Target, a bacterial ArsR family transcriptional regulator: MESATATRMFEALSSPVRLAVFRRLVREGPEGMVASAIAEALDLPPTNLSFHLKNLSQAGLVSATQEGRFQRYRAHVEVMVELISYLAEDCCAGAFEQCIELPLPTAPGRRRSTTRPARPVTRPTR

Starting minibinder, 91 residues: SDEEAIRALIEAFKDDDDAFRDFLQRLDGGGDGEADEEFRRFFRAAMSAVANGDPELRHAIALIFVKLFVDVFGPDNEELTRLLEFLKRFS

The site was a largely hydrophobic, helical surface on the target, combining Phe10, Leu13 and Leu19 with Met80, Ile84 and Leu87. The target's Glu11 and Arg23 added charge, and its Cys91 and Cys92 lay in a loop. The starting binder met this surface with helices 3, 4 and 5. All structures and binding outcomes here were computed, and none was measured.

The F43Q/R58Q variant was predicted to bind far worse than the starting baseline and had no reliable pose. In helix 3, binder Phe43 had rested against the target's Phe10, Leu13, Ser14 and Leu19, while Arg58 in helix 4 had hydrogen-bonded to target Tyr86. A polar amide probably suited the greasy patch around position 43 poorly, though the edits were not separated.

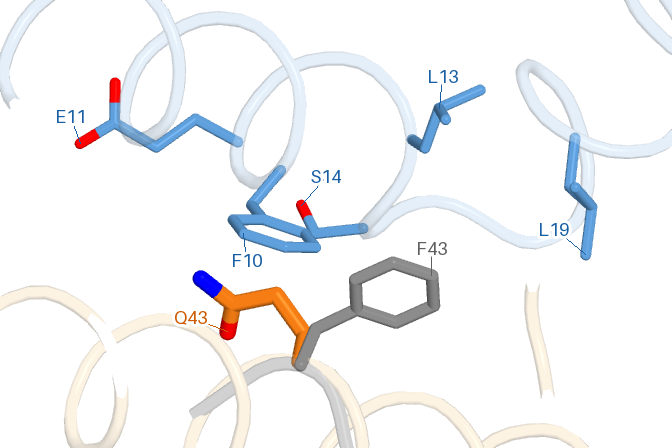
F43Q beside target Phe10, Leu13, Ser14 and Leu19, with the old side chain gray, the new one orange and the target blue. These views use one predicted model apiece and draw its polar contacts as dashes; only those that persist from model to model count as bonds in the text.

With D71R/R82K, predicted affinity fell steeply and the binder could not be placed with confidence. Binder Asp71 in helix 4 had formed a salt bridge with target Arg23, whereas binder Arg82 had no stable partner. Repulsion between the new arginine and Arg23 was the likelier problem.

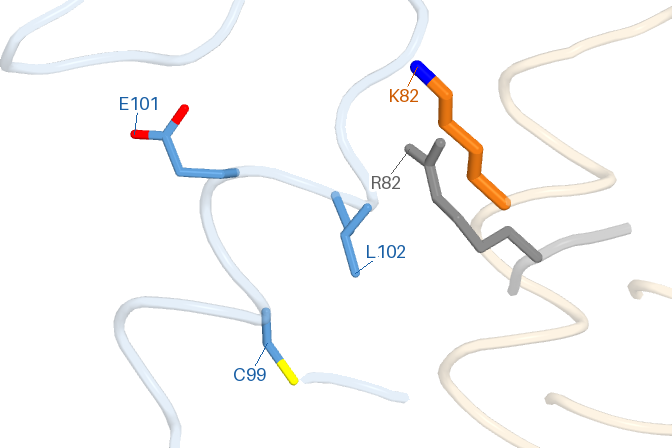
R82K with target Cys99, Glu101 and Leu102.

A46M/E79N was far inferior by the score, and the pose moved. Binder Ala46 had fitted against target Phe10, which the methionine only grazed, perhaps because it was too long for the space. In helix 5, Glu79 had leaned on target Pro103, but the asparagine merely brushed target Leu102.

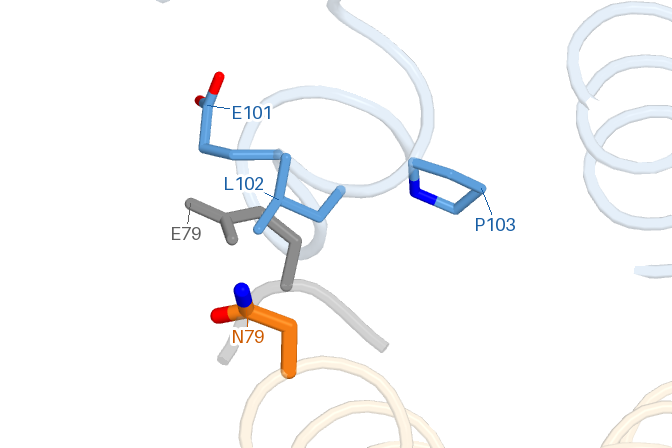
E79N with target Glu101, Leu102 and Pro103.

D71K/E79V was predicted to bind much worse and gave no dependable pose. Again a positive side chain replaced the acid facing target Arg23, suggesting that charge reversal here was costly. Replacing binder Glu79, which had touched target Pro103, may also have contributed.

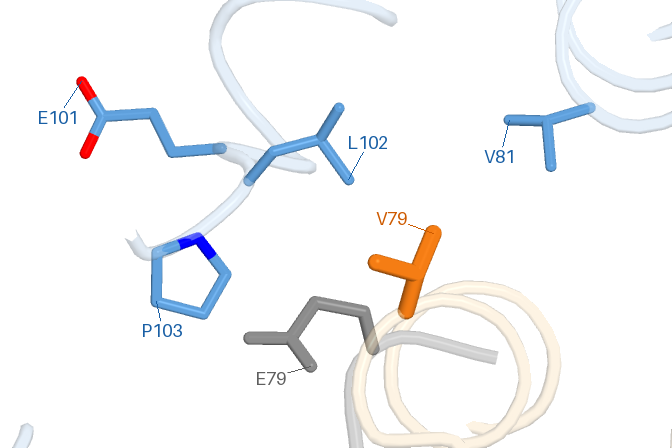
E79V with target Val81, Glu101, Leu102 and Pro103.

For F39W/M47K, both in helix 3, predicted affinity rose, and the variant became the baseline. Like the phenylalanine before it, Trp39 lay against the target's Ser14, Pro16 and Leu19, but it added a hydrogen bond to the backbone of target Leu13, which an indole NH can donate. Lys47 kept methionine's contacts with target Thr7 and Glu11, reached Phe10 and formed a salt bridge with Glu11. Each edit thus added a polar interaction while retaining most packing, and either could have driven the gain.

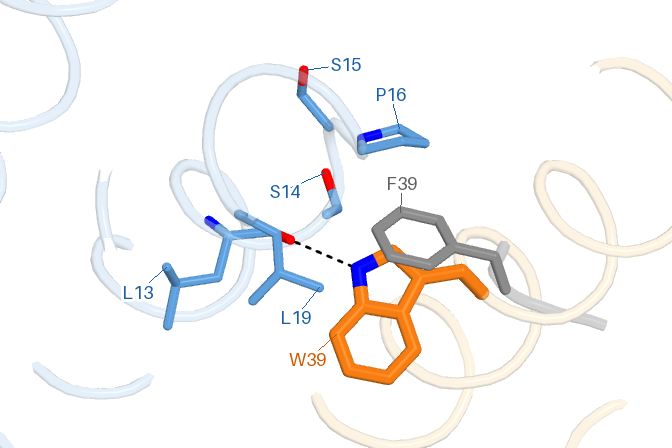
F39W with target Leu13, Ser14, Ser15, Pro16 and Leu19.

F65Y/F69L, in helix 4, was about level by the score and was not kept. Tyr65 preserved phenylalanine's contacts with the target's Phe10, Met80, Leu83, Ile84 and Leu87, losing Leu13. Leu69 held target Met80 but let go of Val77 and Ile84. Keeping a ring at 65 and a hydrophobic side chain at 69 apparently sufficed.

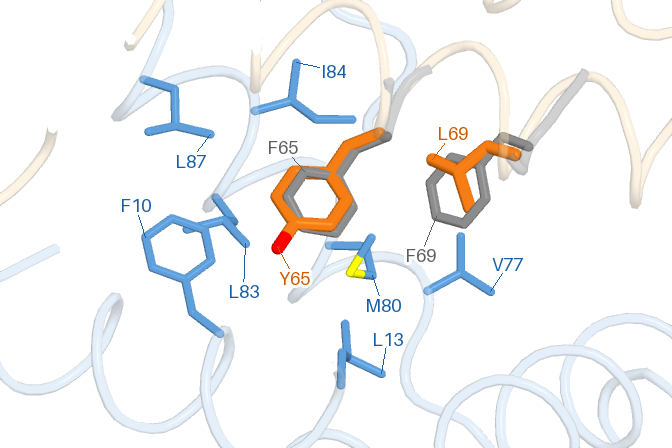
F65Y/F69L among target Phe10, Leu13, Val77, Met80, Leu83, Ile84 and Leu87.

The I61L/F65M variant was predicted to bind worse. Binder Leu61 touched target Phe10 and Leu87 just as isoleucine had, but Met65 gave up the target's Leu13, Met80 and Leu87. A slim, flexible chain probably could not span this broad patch as a ring did.

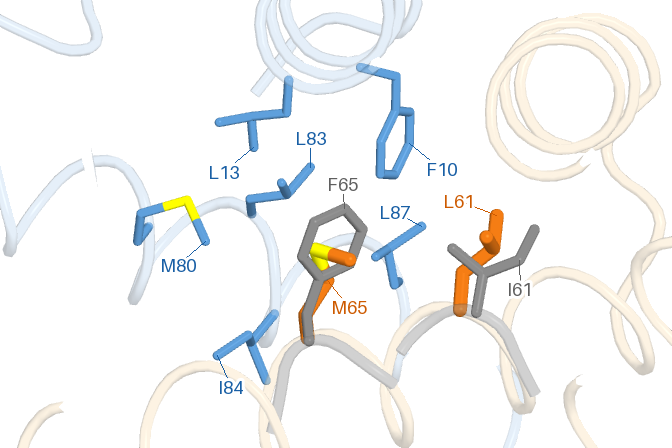
I61L/F65M among target Phe10, Leu13, Met80, Leu83, Ile84 and Leu87.

Predicted affinity dropped sharply with D28Y/A62D, which yielded no trustworthy pose. Binder Asp28 in helix 2 had paired with target Arg23, and Ala62 in helix 4 had sat against target Leu87. Removing a salt bridge and pressing a carboxylate against a leucine were both plausible causes.

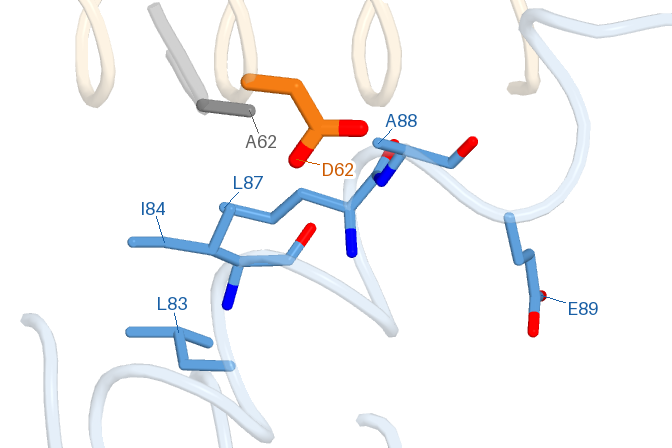
A62D laid onto the earlier design's pose, with target Leu83, Ile84, Leu87, Ala88 and Glu89.

L27F/D28E, in helix 2, was markedly inferior by the score. Phe27 kept leucine's contact with target Pro16 and added Leu19, and Glu28 retained the salt bridge to target Arg23. Although binder His59 and Phe69 slipped off target Ala88 and Val77, respectively, the contacts did not explain so large a loss.

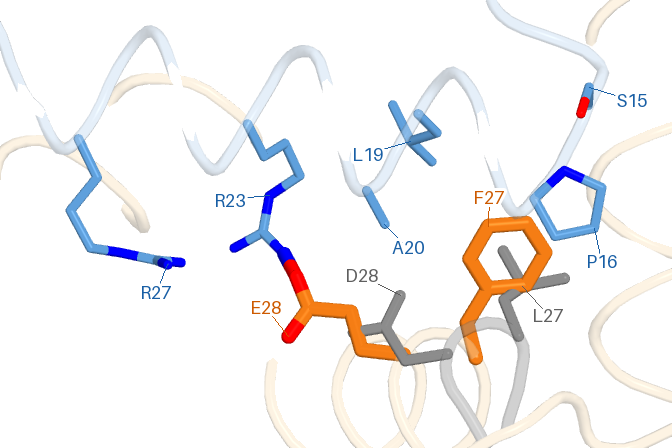
L27F/D28E with target Ser15, Pro16, Leu19, Ala20, Arg23 and Arg27.

F73E/D76N was predicted to bind about as well as the baseline and was not adopted. Binder Phe73 in helix 4 had touched the target's Val26, Ala107 and Pro108, whereas the glutamate found no lasting partner. In the following loop, Asn76 reached target Val77, where aspartate had made no steady contact. The pose shifted, so compensation was possible, but the ring at 73 seemed dispensable.

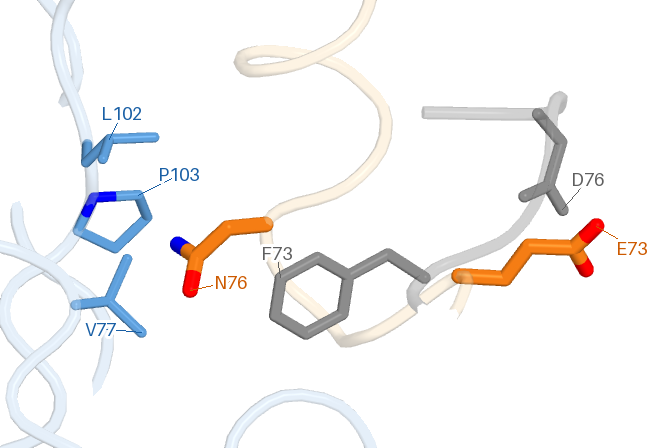
F73E/D76N near target Val77, Leu102 and Pro103, with the old binder laid onto the new pose.

With P55M/F65I, predicted affinity fell a long way and the pose became uncertain. Binder Pro55 in helix 4 had only skimmed target Asp90, while Phe65 had bridged the hydrophobic surface from target Phe10 to Leu87. A smaller, branched isoleucine probably left that space underfilled, although losing the proline could also have altered the helix.

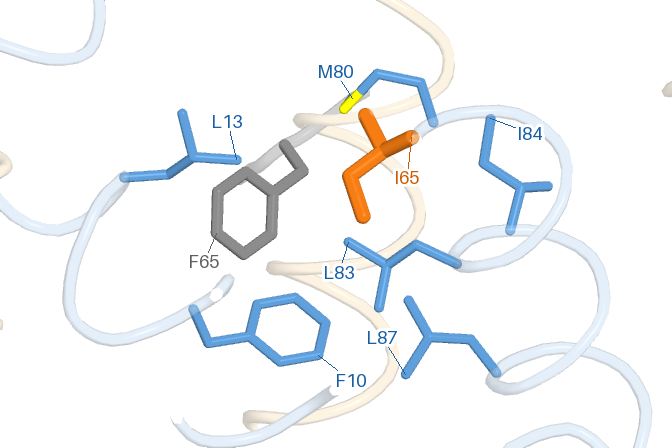
F65I among target Phe10, Leu13, Met80, Leu83, Ile84 and Leu87.

R58V/N77K was predicted to bind far worse. In this baseline, binder Arg58 touched target Leu87 and formed a salt bridge with Asp90, and valine kept only the Leu87 contact. In the binder's loop, Lys77 lost asparagine's faint contact with target Pro105. The cause was unclear, though valine's weak helix preference may have mattered.

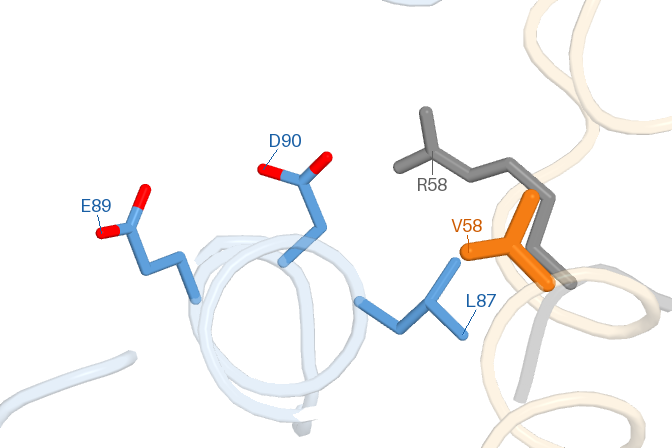
R58V with target Leu87, Glu89 and Asp90.

R40E/F90Y left predicted affinity essentially unchanged, and the baseline stayed. Binder position 40 in helix 3 only grazed target Ser14 and Pro16 with either charge. In helix 5, Tyr90 rested on target Cys91 as phenylalanine had, with no evident use for its hydroxyl.

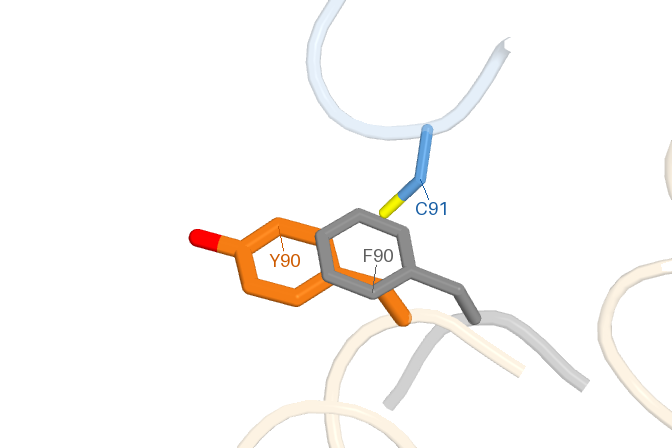
F90Y beside target Cys91.

F43W/L80T was inferior by the score. Trp43 touched the target's Phe10, Leu13 and Ser14, as phenylalanine had, while binder Thr80 in helix 5 lost leucine's slight contact with target Leu104. The pose shifted, taking binder Phe86 off target Cys92 and Cys99 and bringing binder Asp15 near the like-charged target Glu101. The indole may have been too bulky, or the threonine may have unsettled helix 5.

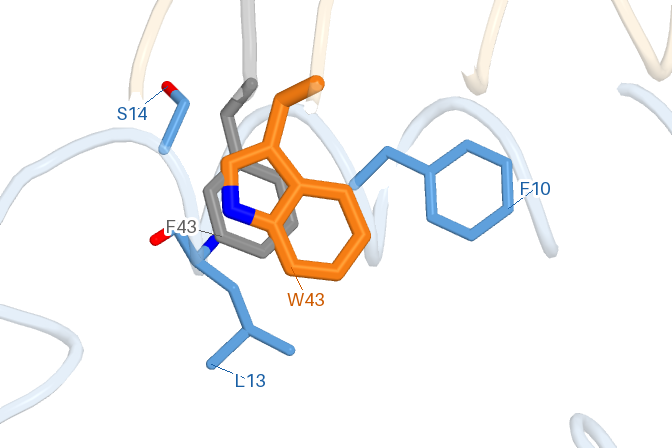
F43W with target Phe10, Leu13 and Ser14.

R58Q/F69M was predicted to bind better and replaced the baseline. Binder Gln58 stayed on target Leu87 without the salt bridge to Asp90, and Met69 kept target Met80 while releasing Val77 and Ile84. The gains appeared nearby, as binder Leu68 reached target Leu19, Phe73 reached Val77, and Asp71 paired with Arg27. Smaller side chains may have let helix 4 settle more favorably. The result showed that the Asp90 bridge was not essential, and it cast more suspicion on F43Q in the earlier F43Q/R58Q variant.

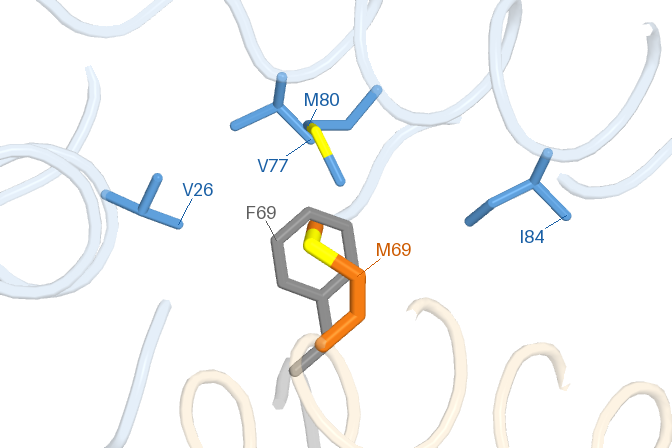
F69M with target Val26, Val77, Met80 and Ile84.

F43L/F73L was superior by the score and was carried forward as the baseline. Binder Leu43 kept target Phe10 and Ser14 but lost Leu13. Leu73 kept target Val26, while the contact with target Val77 passed to binder Met69, and the bridge from Asp71 to target Arg27 disappeared. The contacts alone did not account for the gain, but compact hydrophobic side chains may have fitted more easily than rings.

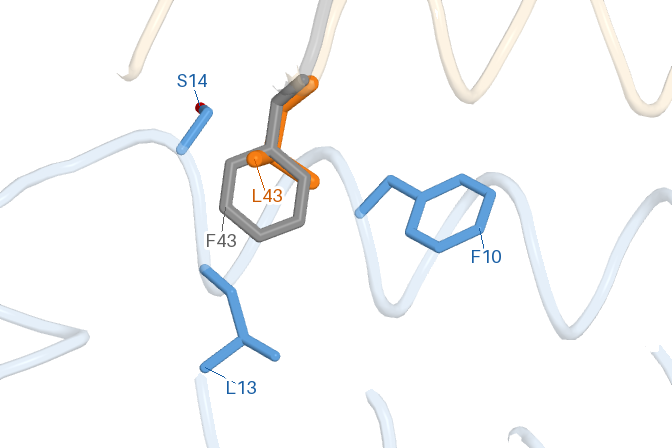
F43L with target Phe10, Leu13 and Ser14.

For A62V/E78S, predicted affinity fell. Binder Val62 added target Ala88 to alanine's contact with Leu87, and position 78 in helix 5 had no stable partner before or after. The pose moved, pulling binder Val50, Gln58 and Val66 off target Tyr86, Leu87 and Ile84, respectively. The extra bulk at 62 probably displaced helix 4.

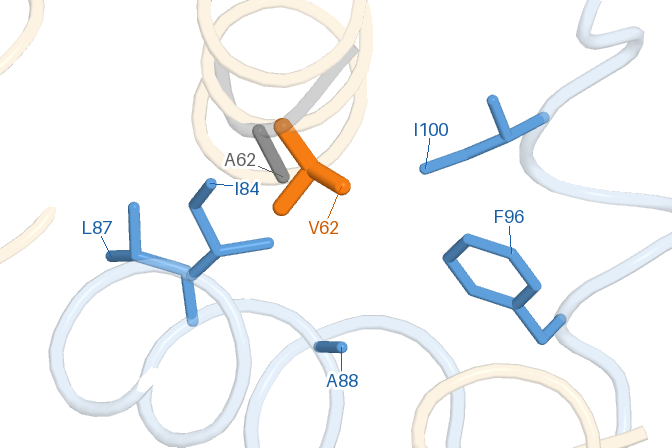
A62V near target Ile84, Leu87, Ala88, Phe96 and Ile100, with the old binder laid onto the new pose.

The best design overall carried F39W/F43L/M47K/R58Q/F69M/F73L. It was predicted to bind far better than the starting binder, with a confidently modelled interface.

Final sequence: SDEEAIRALIEAFKDDDDAFRDFLQRLDGGGDGEADEEWRRFLRAAKSAVANGDPELQHAIALIFVKLMVDVLGPDNEELTRLLEFLKRFS

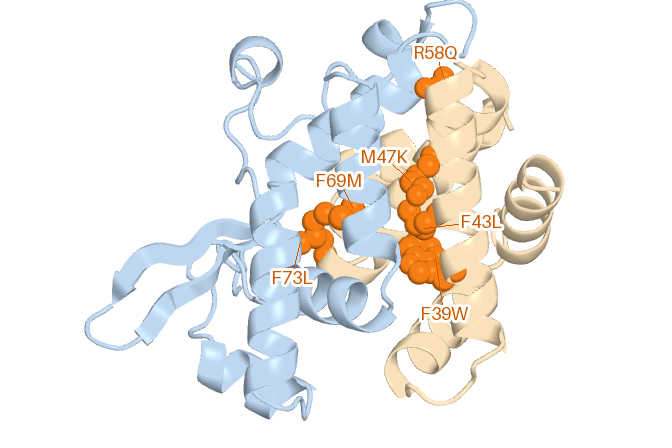
The final complex, with the target pale blue, the binder pale orange and side chains that differ from the start as orange spheres.

The predictions favored a closely fitted hydrophobic center on this target, with each preference inferred from paired edits. Binder position 65 did best with an aromatic ring spanning the target's Phe10, Met80, Leu83 and Ile84. Around it, moderate size was favored, with leucine at 43 against target Phe10, methionine at 69 against Met80 and leucine at 73 against Val26. Alanine suited the close approaches of binder positions 46 and 62 to target Phe10 and Leu87, and glutamine served at 58.

At the margins, the predictions favored binder Trp39 hydrogen-bonding to the backbone of target Leu13, Lys47 pairing with target Glu11, and Asp28 and Asp71 both facing target Arg23. They argued against positive charge at binder position 71, a polar or oversized side chain at 43, loss of the ring at 65, and added bulk at 27, 46 or 62.